# Computed Edits to a 93-Residue Minibinder Against a YlxR Family Protein from Aeromicrobium

## The starting design and how it sits

The target is a YlxR family protein from Aeromicrobium. All structures and binding outcomes here are computed predictions; none has been measured.

Target sequence: MAVLRTCIGCRSRADKTTLVRLVATGGPSAWVVTPDERGSLPGRGAHLHPDPRCLEQARRRRAFGRALRVEGPLDTGPLDALAETWNSPE

Starting binder sequence: QSLSRIERRLRRIGSRFISSIVNNYRRRRGSPEARRELYRNIRYFEETLRIYFRLYMRRRGIKMSPEAERLFNRAYKKEARELRRRILKAFSQ

Here is the predicted structure of the unmutated complex.
Amino acid sequence: MAVLRTCIGCRSRADKTTLVRLVATGGPSAWVVTPDERGSLPGRGAHLHPDPRCLEQARRRRAFGRALRVEGPLDTGPLDALAETWNSPE
Amino acid sequence: QSLSRIERRLRRIGSRFISSIVNNYRRRRGSPEARRELYRNIRYFEETLRIYFRLYMRRRGIKMSPEAERLFNRAYKKEARELRRRILKAFSQ
């Protein structure tokens, strides 16, 4: 039985294994969005398709702070580095 | 998937990651709070970079052979040194 989670970008429900779990770490005055591949990082998690379109949608809607339950600045810029490789051909 | 292409990708991921972090803290230069936070978090940023690298390897389906592990560690060590160097430089300007 598949475990479903909602992508905070496109808002579709999907098998958890097809999504990247993200947490906010670093704080308290500046948080960084951090992928949590093993599900072992503490904190409120959010899920996102590894797809630049979903990243942009979540950013436009300011979904990261709300979903991760953090106050203050939250840096999603590092995800751009990773997103460039999500759909790159080899 | 050639290992040389993988290494170039890891280094690009590192360069973009570093630039994003550095730019965030550069906007806050002159803030003692931002400086203290940065020094507290620098090893955390290094570990986050390692996580980014591991996620890339997994998403690309790259098996972690001894050769792939050596490539991973080489790229990570280089980019982690660059992260520390650029962060410290950003606060000296």

The binder is helical, and its first two helices face the target. From helix 1, binder F17, S20 and I21 lie against target P78, I13 rests on target T85, and R16 pairs with the acidic target residue E84. From helix 2, binder Y52 spans target P35, P78, L79 and L82, while F45 covers V32. Nearer the start of helix 2, binder E37 hydrogen-bonds to target S29 and N41 sits against G26. Three arginines add charge: R58 pairs with target E37, R60 pairs with target E90, and R54 sits close to target R38, which carries the same charge. Helix 3 has no modeled contact with the target.

Each round edits the best design so far, called the reference. An edited design replaces the reference only if it is predicted to bind better.

## Round 1: N41→M

The edit replaces binder N41, on helix 2, with methionine. In the reference, the asparagine packs against target G26, in a loop.

The N41→M variant is predicted to bind less strongly, so the reference stays. The model does not settle on a position for M41 that can be trusted. Methionine is longer and lacks the polar amide, which may suit this glycine-rich loop poorly.

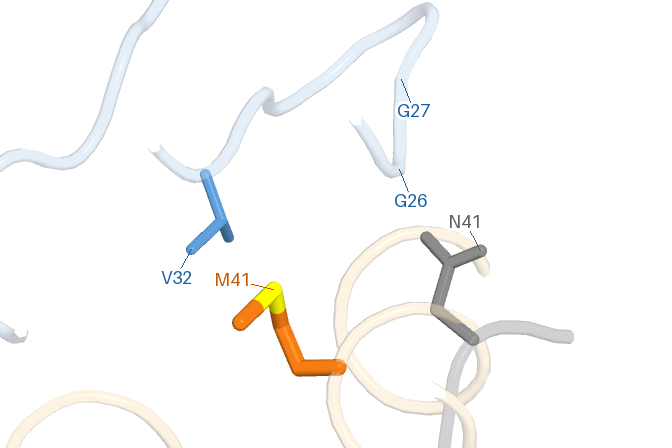
N41→M laid onto the reference pose near target G26, G27 and V32, with the old side chain gray, the new one orange and the target's residues blue. Throughout, dashed lines are the polar contacts of just the one model drawn; the text follows the consensus of the predictions, so the two can differ.

## Round 2: I13→L with R40→T

Two binder positions change together. I13, on helix 1, packs on target T85; R40, on helix 2, makes only marginal contact with target G27 and P28.

With I13→L and R40→T, the predicted hold of the binder on the target loosens, and the reference is kept. Neither new residue has a reliable modeled contact. Leucine is as nonpolar as isoleucine but differently shaped, so fit at position 13 may matter; the pairing with R40→T leaves that unproven.

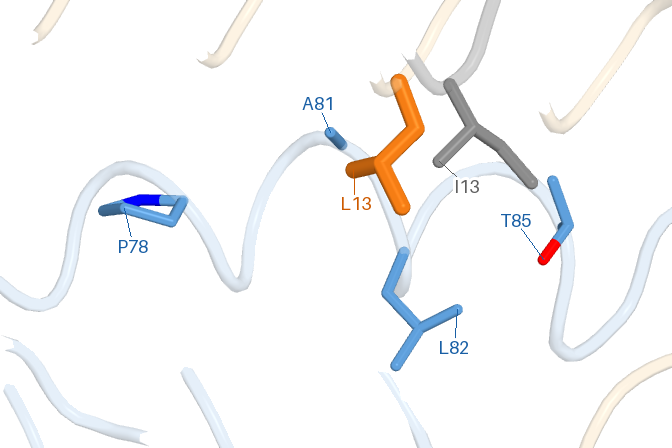
I13→L laid onto the reference pose, with target P78, A81, L82 and T85.

## Round 3: N41→L

Binder N41 is edited again, this time to leucine. The asparagine still rests against target G26.

Our calculations indicate that N41→L disfavors complex formation with the target, and the reference does not change. No dependable contact is modeled for L41. Like methionine, leucine removes the amide and puts a larger nonpolar group beside the loop, a plausible reason for the loss.

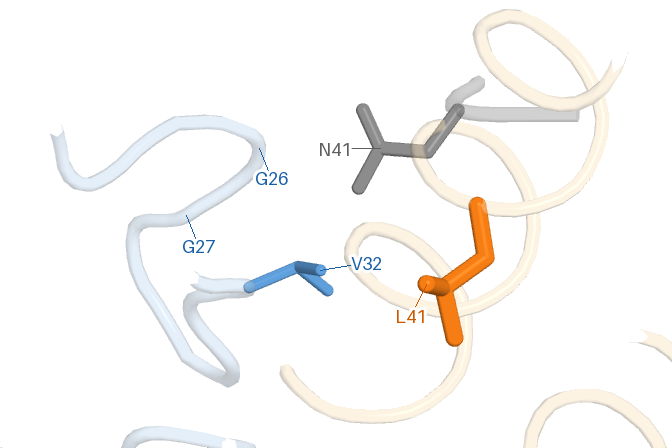
N41→L laid onto the reference pose, with target G26, G27 and V32.

## Round 4: I13→S with R16→Q

Both edits fall on helix 1. Binder I13 packs on target T85. Binder R16 packs on target A81 and E84 and forms a salt bridge with E84.

The modeled complex suggests that I13→S with R16→Q, versus the reference, loosens binding to the target. The reference stays in place, and the contacts of S13 and Q16 remain uncertain. Serine offers much less nonpolar surface than isoleucine, which may be part of the cost, but the two edits cannot be separated.

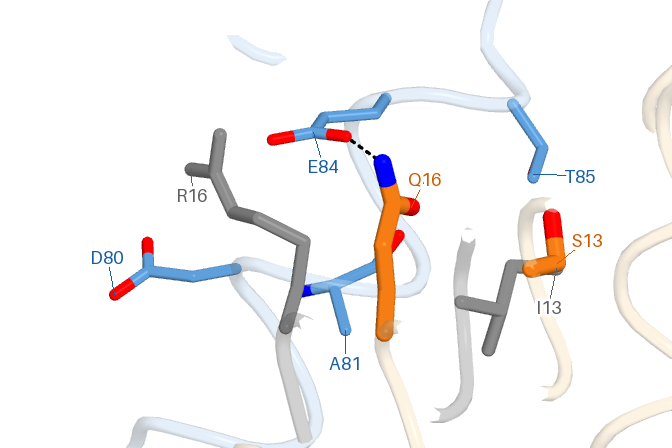
R16→Q and I13→S beside target D80, A81, E84 and T85.

## Round 5: N41→Q with R54→K

Binder N41, against target G26, becomes glutamine. Binder R54, also on helix 2 and close to the like-charged target R38, becomes lysine.

Where N41→Q and R54→K are made, this binder's predicted affinity slips, so neither edit is carried forward. The new side chains have no well-defined contacts in the model. Glutamine keeps the amide but is longer, and lysine keeps the positive charge facing R38, so the pair may add bulk without easing the repulsion.

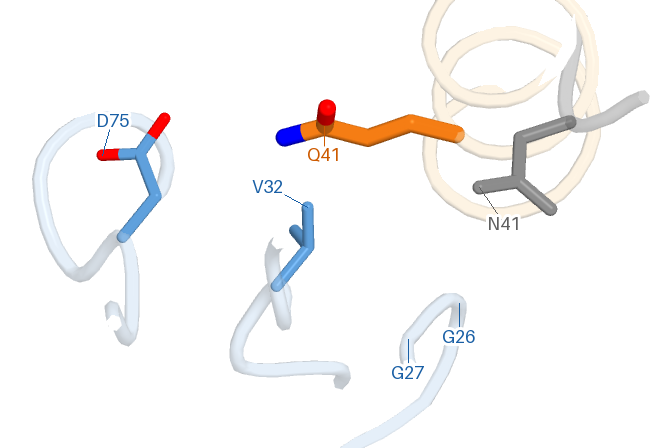
N41→Q laid onto the reference pose, with target G26, G27, V32 and D75.

## Round 6: Y25→I with R54→P

Binder Y25, on helix 1, makes slight contact with target A30. Binder R54, on helix 2, again sits near target R38. The edits put isoleucine at 25 and proline at 54.

Y25→I with R54→P makes predicted binding weaker, and the reference holds. The model gives no clear placement for either new residue. Proline removes the like charge but is a poor fit within a helix, so disturbance of helix 2 is a likely cost; any share due to Y25→I is unknown.

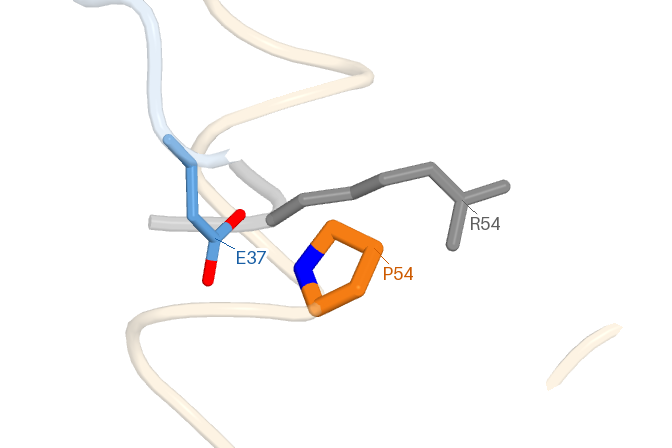
R54→P laid onto the reference pose, with target E37.

## Round 7: R16→V

Binder R16 is edited alone, to valine. The arginine packs on target A81 and E84 and holds a salt bridge with E84.

The R16→V variant is predicted to bind more strongly, and it becomes the new reference. V16 keeps the contact with target A81 but gives up E84. Elsewhere, binder E37 gains packing on target G27 and a hydrogen bond to the backbone of S29, and N41 gains one to the backbone of G27; R9 loses its hydrogen bond to S88. A small nonpolar side chain may simply suit A81 better than a charged one.

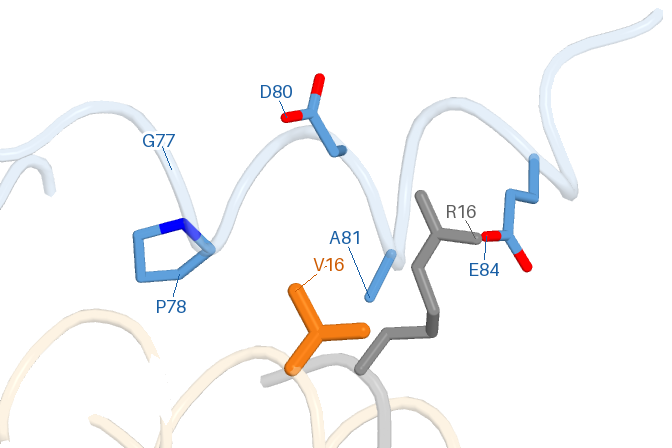
R16→V beside target G77, P78, D80, A81 and E84.

## Round 8: R60→H

Binder R60 lies on helix 2. In the current reference it makes only marginal contact with target T85, without the salt bridge to E90 seen in the starting design. The edit is to histidine.

With R60→H, the predicted hold of the binder on the target loosens greatly. The edit is dropped, and H60 has no contact the model can vouch for. The old arginine touches so little here that the contacts do not explain the size of the drop.

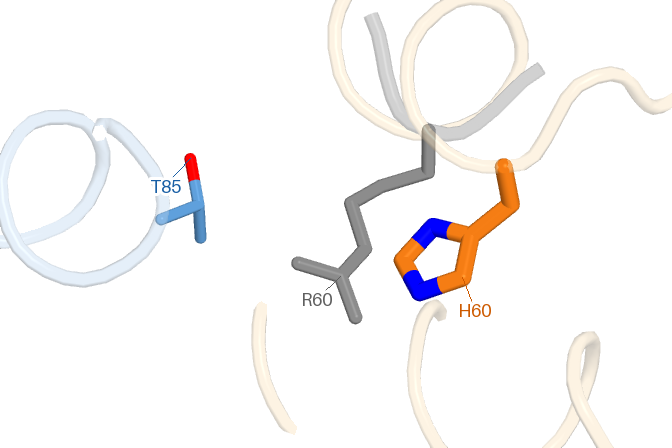
R60→H laid onto the reference pose, with target T85.

## Round 9: Y52→E

Binder Y52, on helix 2, packs on target P35, P78, L79 and L82 and hydrogen-bonds to the backbone of V33. The edit swaps this tyrosine for glutamate.

Our calculations indicate that Y52→E strongly disfavors complex formation with the target, and the reference is retained. E52 finds no convincing place in the model. The likely reason is polarity: a negatively charged side chain is a poor substitute for an aromatic ring among prolines and leucines.

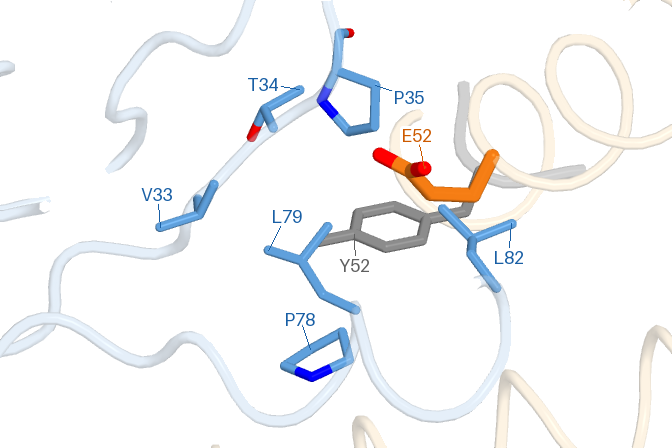
Y52→E laid onto the reference pose, with target V33, T34, P35, P78, L79 and L82.

## Round 10: F17→W

Binder F17, on helix 1, packs its ring on target P78. The edit puts in tryptophan, which is also aromatic but larger.

The modeled complex suggests that F17→W, versus the reference, loosens binding to the target by a wide margin. The reference is unchanged, and the contacts of W17 cannot be read with confidence. Since aromaticity is kept, the extra size is the probable problem.

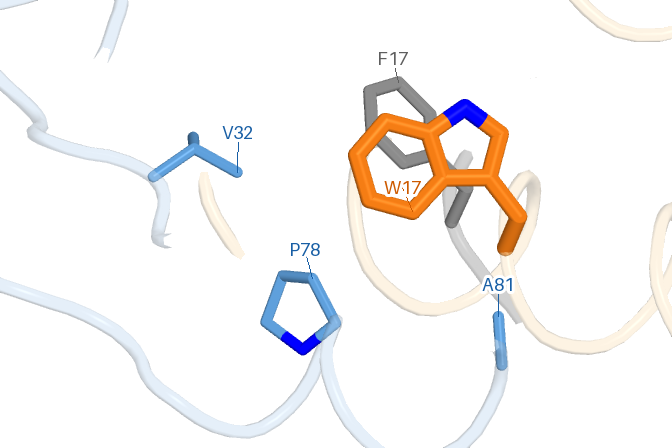
F17→W beside target V32, P78 and A81.

## Round 11: R59→Q

Binder R59, on helix 2, packs on target P50, in a loop. Glutamine takes its place.

Where R59→Q is made, this binder's predicted affinity falls sharply, and the edit is not kept. Q59 has no reliable contact in the model. Glutamine is shorter and uncharged, so it may not cover P50 as arginine does, although one lost contact seems a thin explanation for so large an effect.

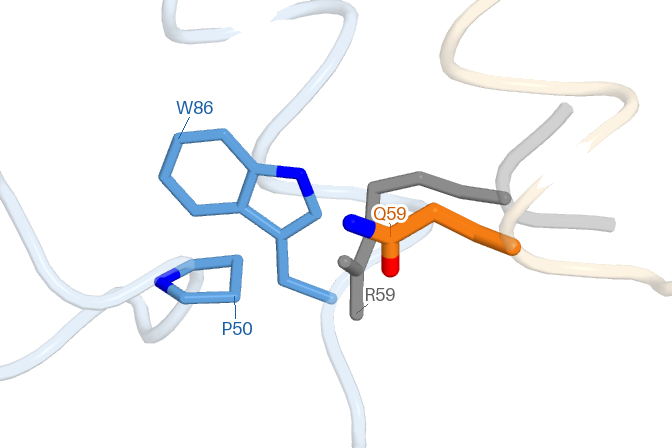
R59→Q laid onto the reference pose, with target P50 and W86.

## Round 12: I21→V

Binder I21, on helix 1, packs on target V32 in the current reference. The edit to valine trims one carbon from the side chain.

I21→V makes predicted binding much weaker, so the reference keeps its isoleucine. The modeled position of V21 is not trustworthy. Both residues are nonpolar, which points to lost size as the likely cause, perhaps a gap left beside V32.

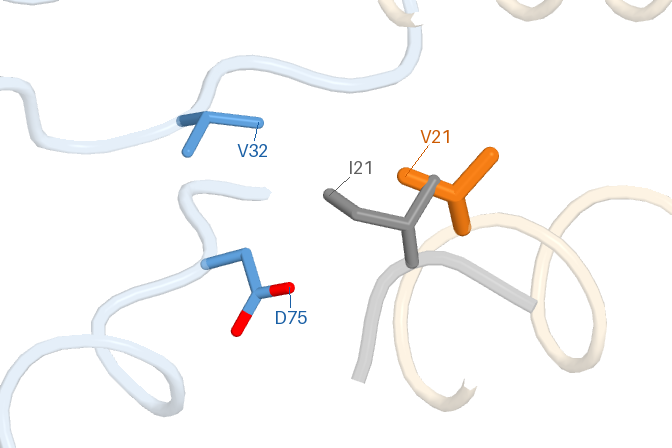
I21→V laid onto the reference pose, with target V32 and D75.

## Round 13: A75→V

This edit falls on helix 3, where binder A75 has no steady contact with the target. Valine replaces it.

The A75→V variant is predicted to bind more strongly, and it becomes the new reference, on top of R16→V. V75 does not make steady contact with the target either. The gains appear elsewhere: binder R9 packs on target T85, E37 packs on P28, and R60 hydrogen-bonds to the backbone of T85. Any benefit must be indirect, and the contacts do not show how it arises.

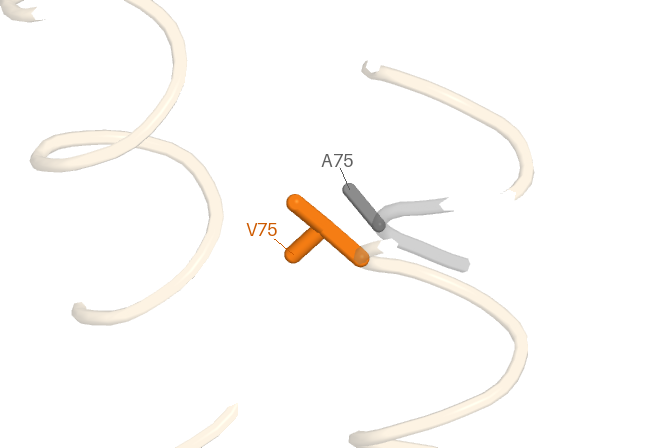
A75→V on the binder, with no target residue close enough to be drawn.

## Round 14: R60→H with E69→R

Binder R60 is now better engaged than in round 8: it hydrogen-bonds to the backbone of target T85 and to S88, and forms a salt bridge with E90. Binder E69, on helix 3, has no steady target contact. The edits are to histidine and arginine.

With R60→H and E69→R, the predicted hold of the binder on the target tightens, and both edits enter the reference. H60 packs on T85, while R69 still has no steady contact. Binder I21 gains packing on target P78, R28 on P73, and N41 a hydrogen bond to S29; R9 loses T85, and E37 loses G27 and the S29 backbone. R60→H alone did badly in round 8, but the reference then lacked A75→V as well as E69→R, so the predicted improvement cannot be assigned to either new edit.

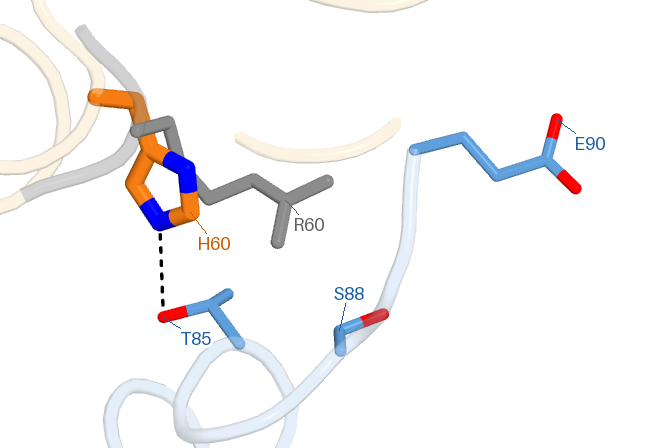
R60→H beside target T85, S88 and E90.

## Round 15: F17→L with Y44→N

Binder F17 packs on target P78, and binder Y44, on helix 2, packs on target G26. Both aromatic residues are replaced, by leucine and asparagine.

Our calculations indicate that F17→L with Y44→N strongly disfavors complex formation with the target, and the reference remains. The binder shifts in the model. L17 still packs on P78, but N44 only grazes T25 and G26. Binder V16 loses A81, and S20 loses G77 and P78, despite new contacts from R9, R28 and E37. Loss of aromatic surface is a reasonable suspect, though the edits cannot be told apart.

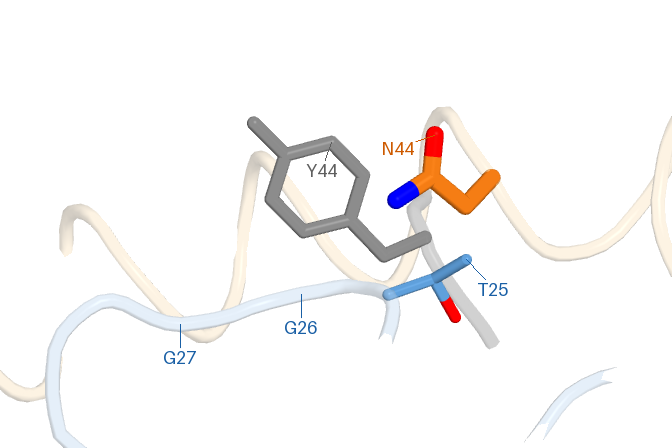
Y44→N beside target T25, G26 and G27.

## Round 16: Y56→F

Binder Y56, on helix 2, packs on target T85. The edit to phenylalanine removes only the hydroxyl group.

The modeled complex suggests that Y56→F, versus the reference, greatly loosens binding to the target, so the tyrosine stays. Yet F56 packs on both T85 and P89, and binder R9 gains a salt bridge with E84. Against that, binder I13 loses A81, R28 loses P73, and N41 loses its hydrogen bond to S29. The local contacts do not explain the result; those losses elsewhere may contribute.

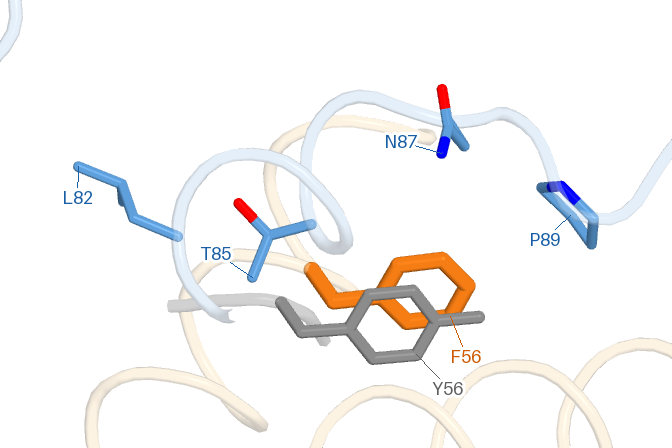
Y56→F beside target L82, T85, N87 and P89.

## Round 17: R5→M

Binder R5, near the start of helix 1, makes marginal contact with the acidic target residue E90. The edit is to methionine.

Where R5→M is made, this binder's predicted affinity drops steeply, and the reference is kept. M5 packs on target P89, but binder I21 loses V32 and F45 loses A30. Giving up a positive charge near E90 may also count against the edit.

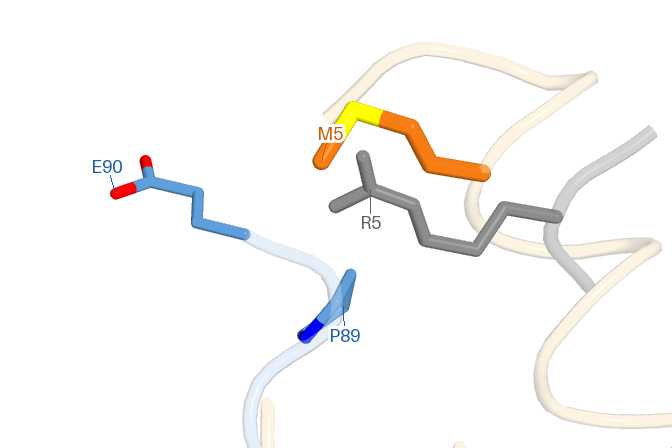
R5→M beside target P89 and E90.

## Round 18: Y44→Q with Y56→F

Binder Y44 packs on target G26, and Y56 packs on target T85. Glutamine replaces the first and phenylalanine the second.

Y44→Q with Y56→F makes predicted binding weaker, and the reference stands. Q44 packs on T25 and hydrogen-bonds to the backbone of G26, while F56 keeps T85. Binder E37 gains contacts at G27 and S29, but S20 loses G77, I21 loses P78, and N24 loses D75. The lost helix 1 packing may outweigh the new polar contacts, and the two edits' shares are unknown.

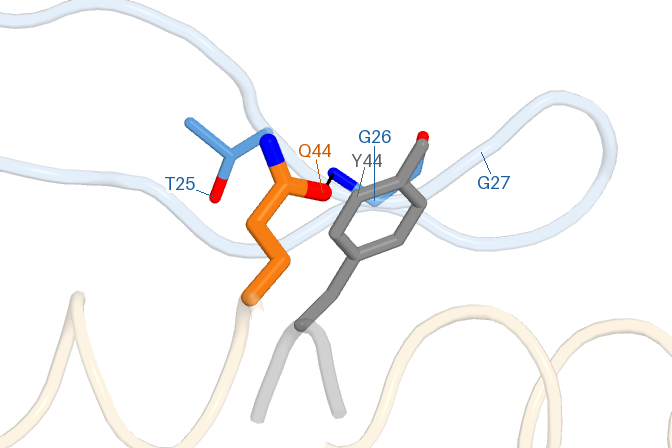
Y44→Q beside target T25, G26 and G27.

## The final design

The best design carries four edits: R16→V, R60→H, E69→R and A75→V. It is predicted to bind far better than the starting design, and its modeled interface is confident.

Final binder sequence: QSLSRIERRLRRIGSVFISSIVNNYRRRRGSPEARRELYRNIRYFEETLRIYFRLYMRRHGIKMSPEARRLFNRVYKKEARELRRRILKAFSQ

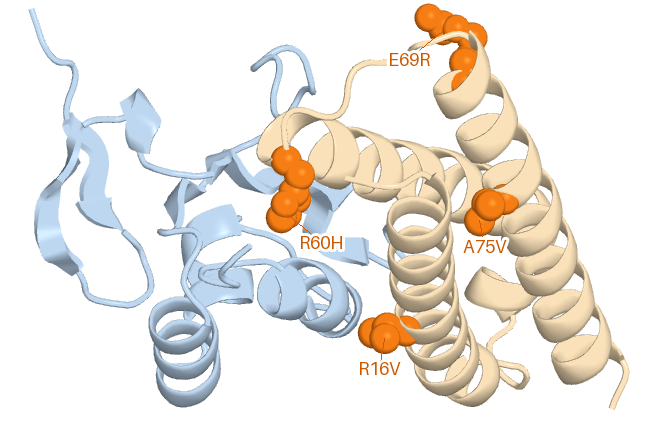
The whole final complex, with the target pale blue, the binder pale orange and the side chains that differ from the start shown as orange spheres.

## What this target wants from a binder

The predictions favor a nonpolar core of well-fitted side chains. Binder Y52, facing target P35, P78, L79 and L82, should stay aromatic and uncharged; glutamate there is strongly disfavored. F17 suits P78, and tryptophan appears too large. I21, against V32 and P78, seems to need its full size, since even valine is predicted to cost a great deal. F45, I51 and L55 extend this surface over V32 and P35, though they were never edited.

Next to A81, a small nonpolar residue is favored at position 16, even at the cost of a salt bridge with E84. In the final design, binder R12 pairs with E84 instead. I13 also faces A81, and both designs that changed it did worse in the predictions, each alongside another edit.

Around the target's G26 to S29 loop, asparagine is the best residue tried at position 41. Methionine and leucine each did worse alone, and glutamine did worse alongside R54→K. Y44 and Y56 also look worth keeping: Y56→F did badly alone, while Y44 was changed only in company.

Charge helps in places. Binder R58 pairs with target E37, and the predictions favor keeping R59 over P50 and R5 near E90. Position 60 remains open, because histidine did badly in one background and well in another, with E69→R. Proline at position 54 is best avoided, though it was tested only with Y25→I. Finally, A75→V suggests that a residue without target contact can still matter, for reasons the model leaves unexplained.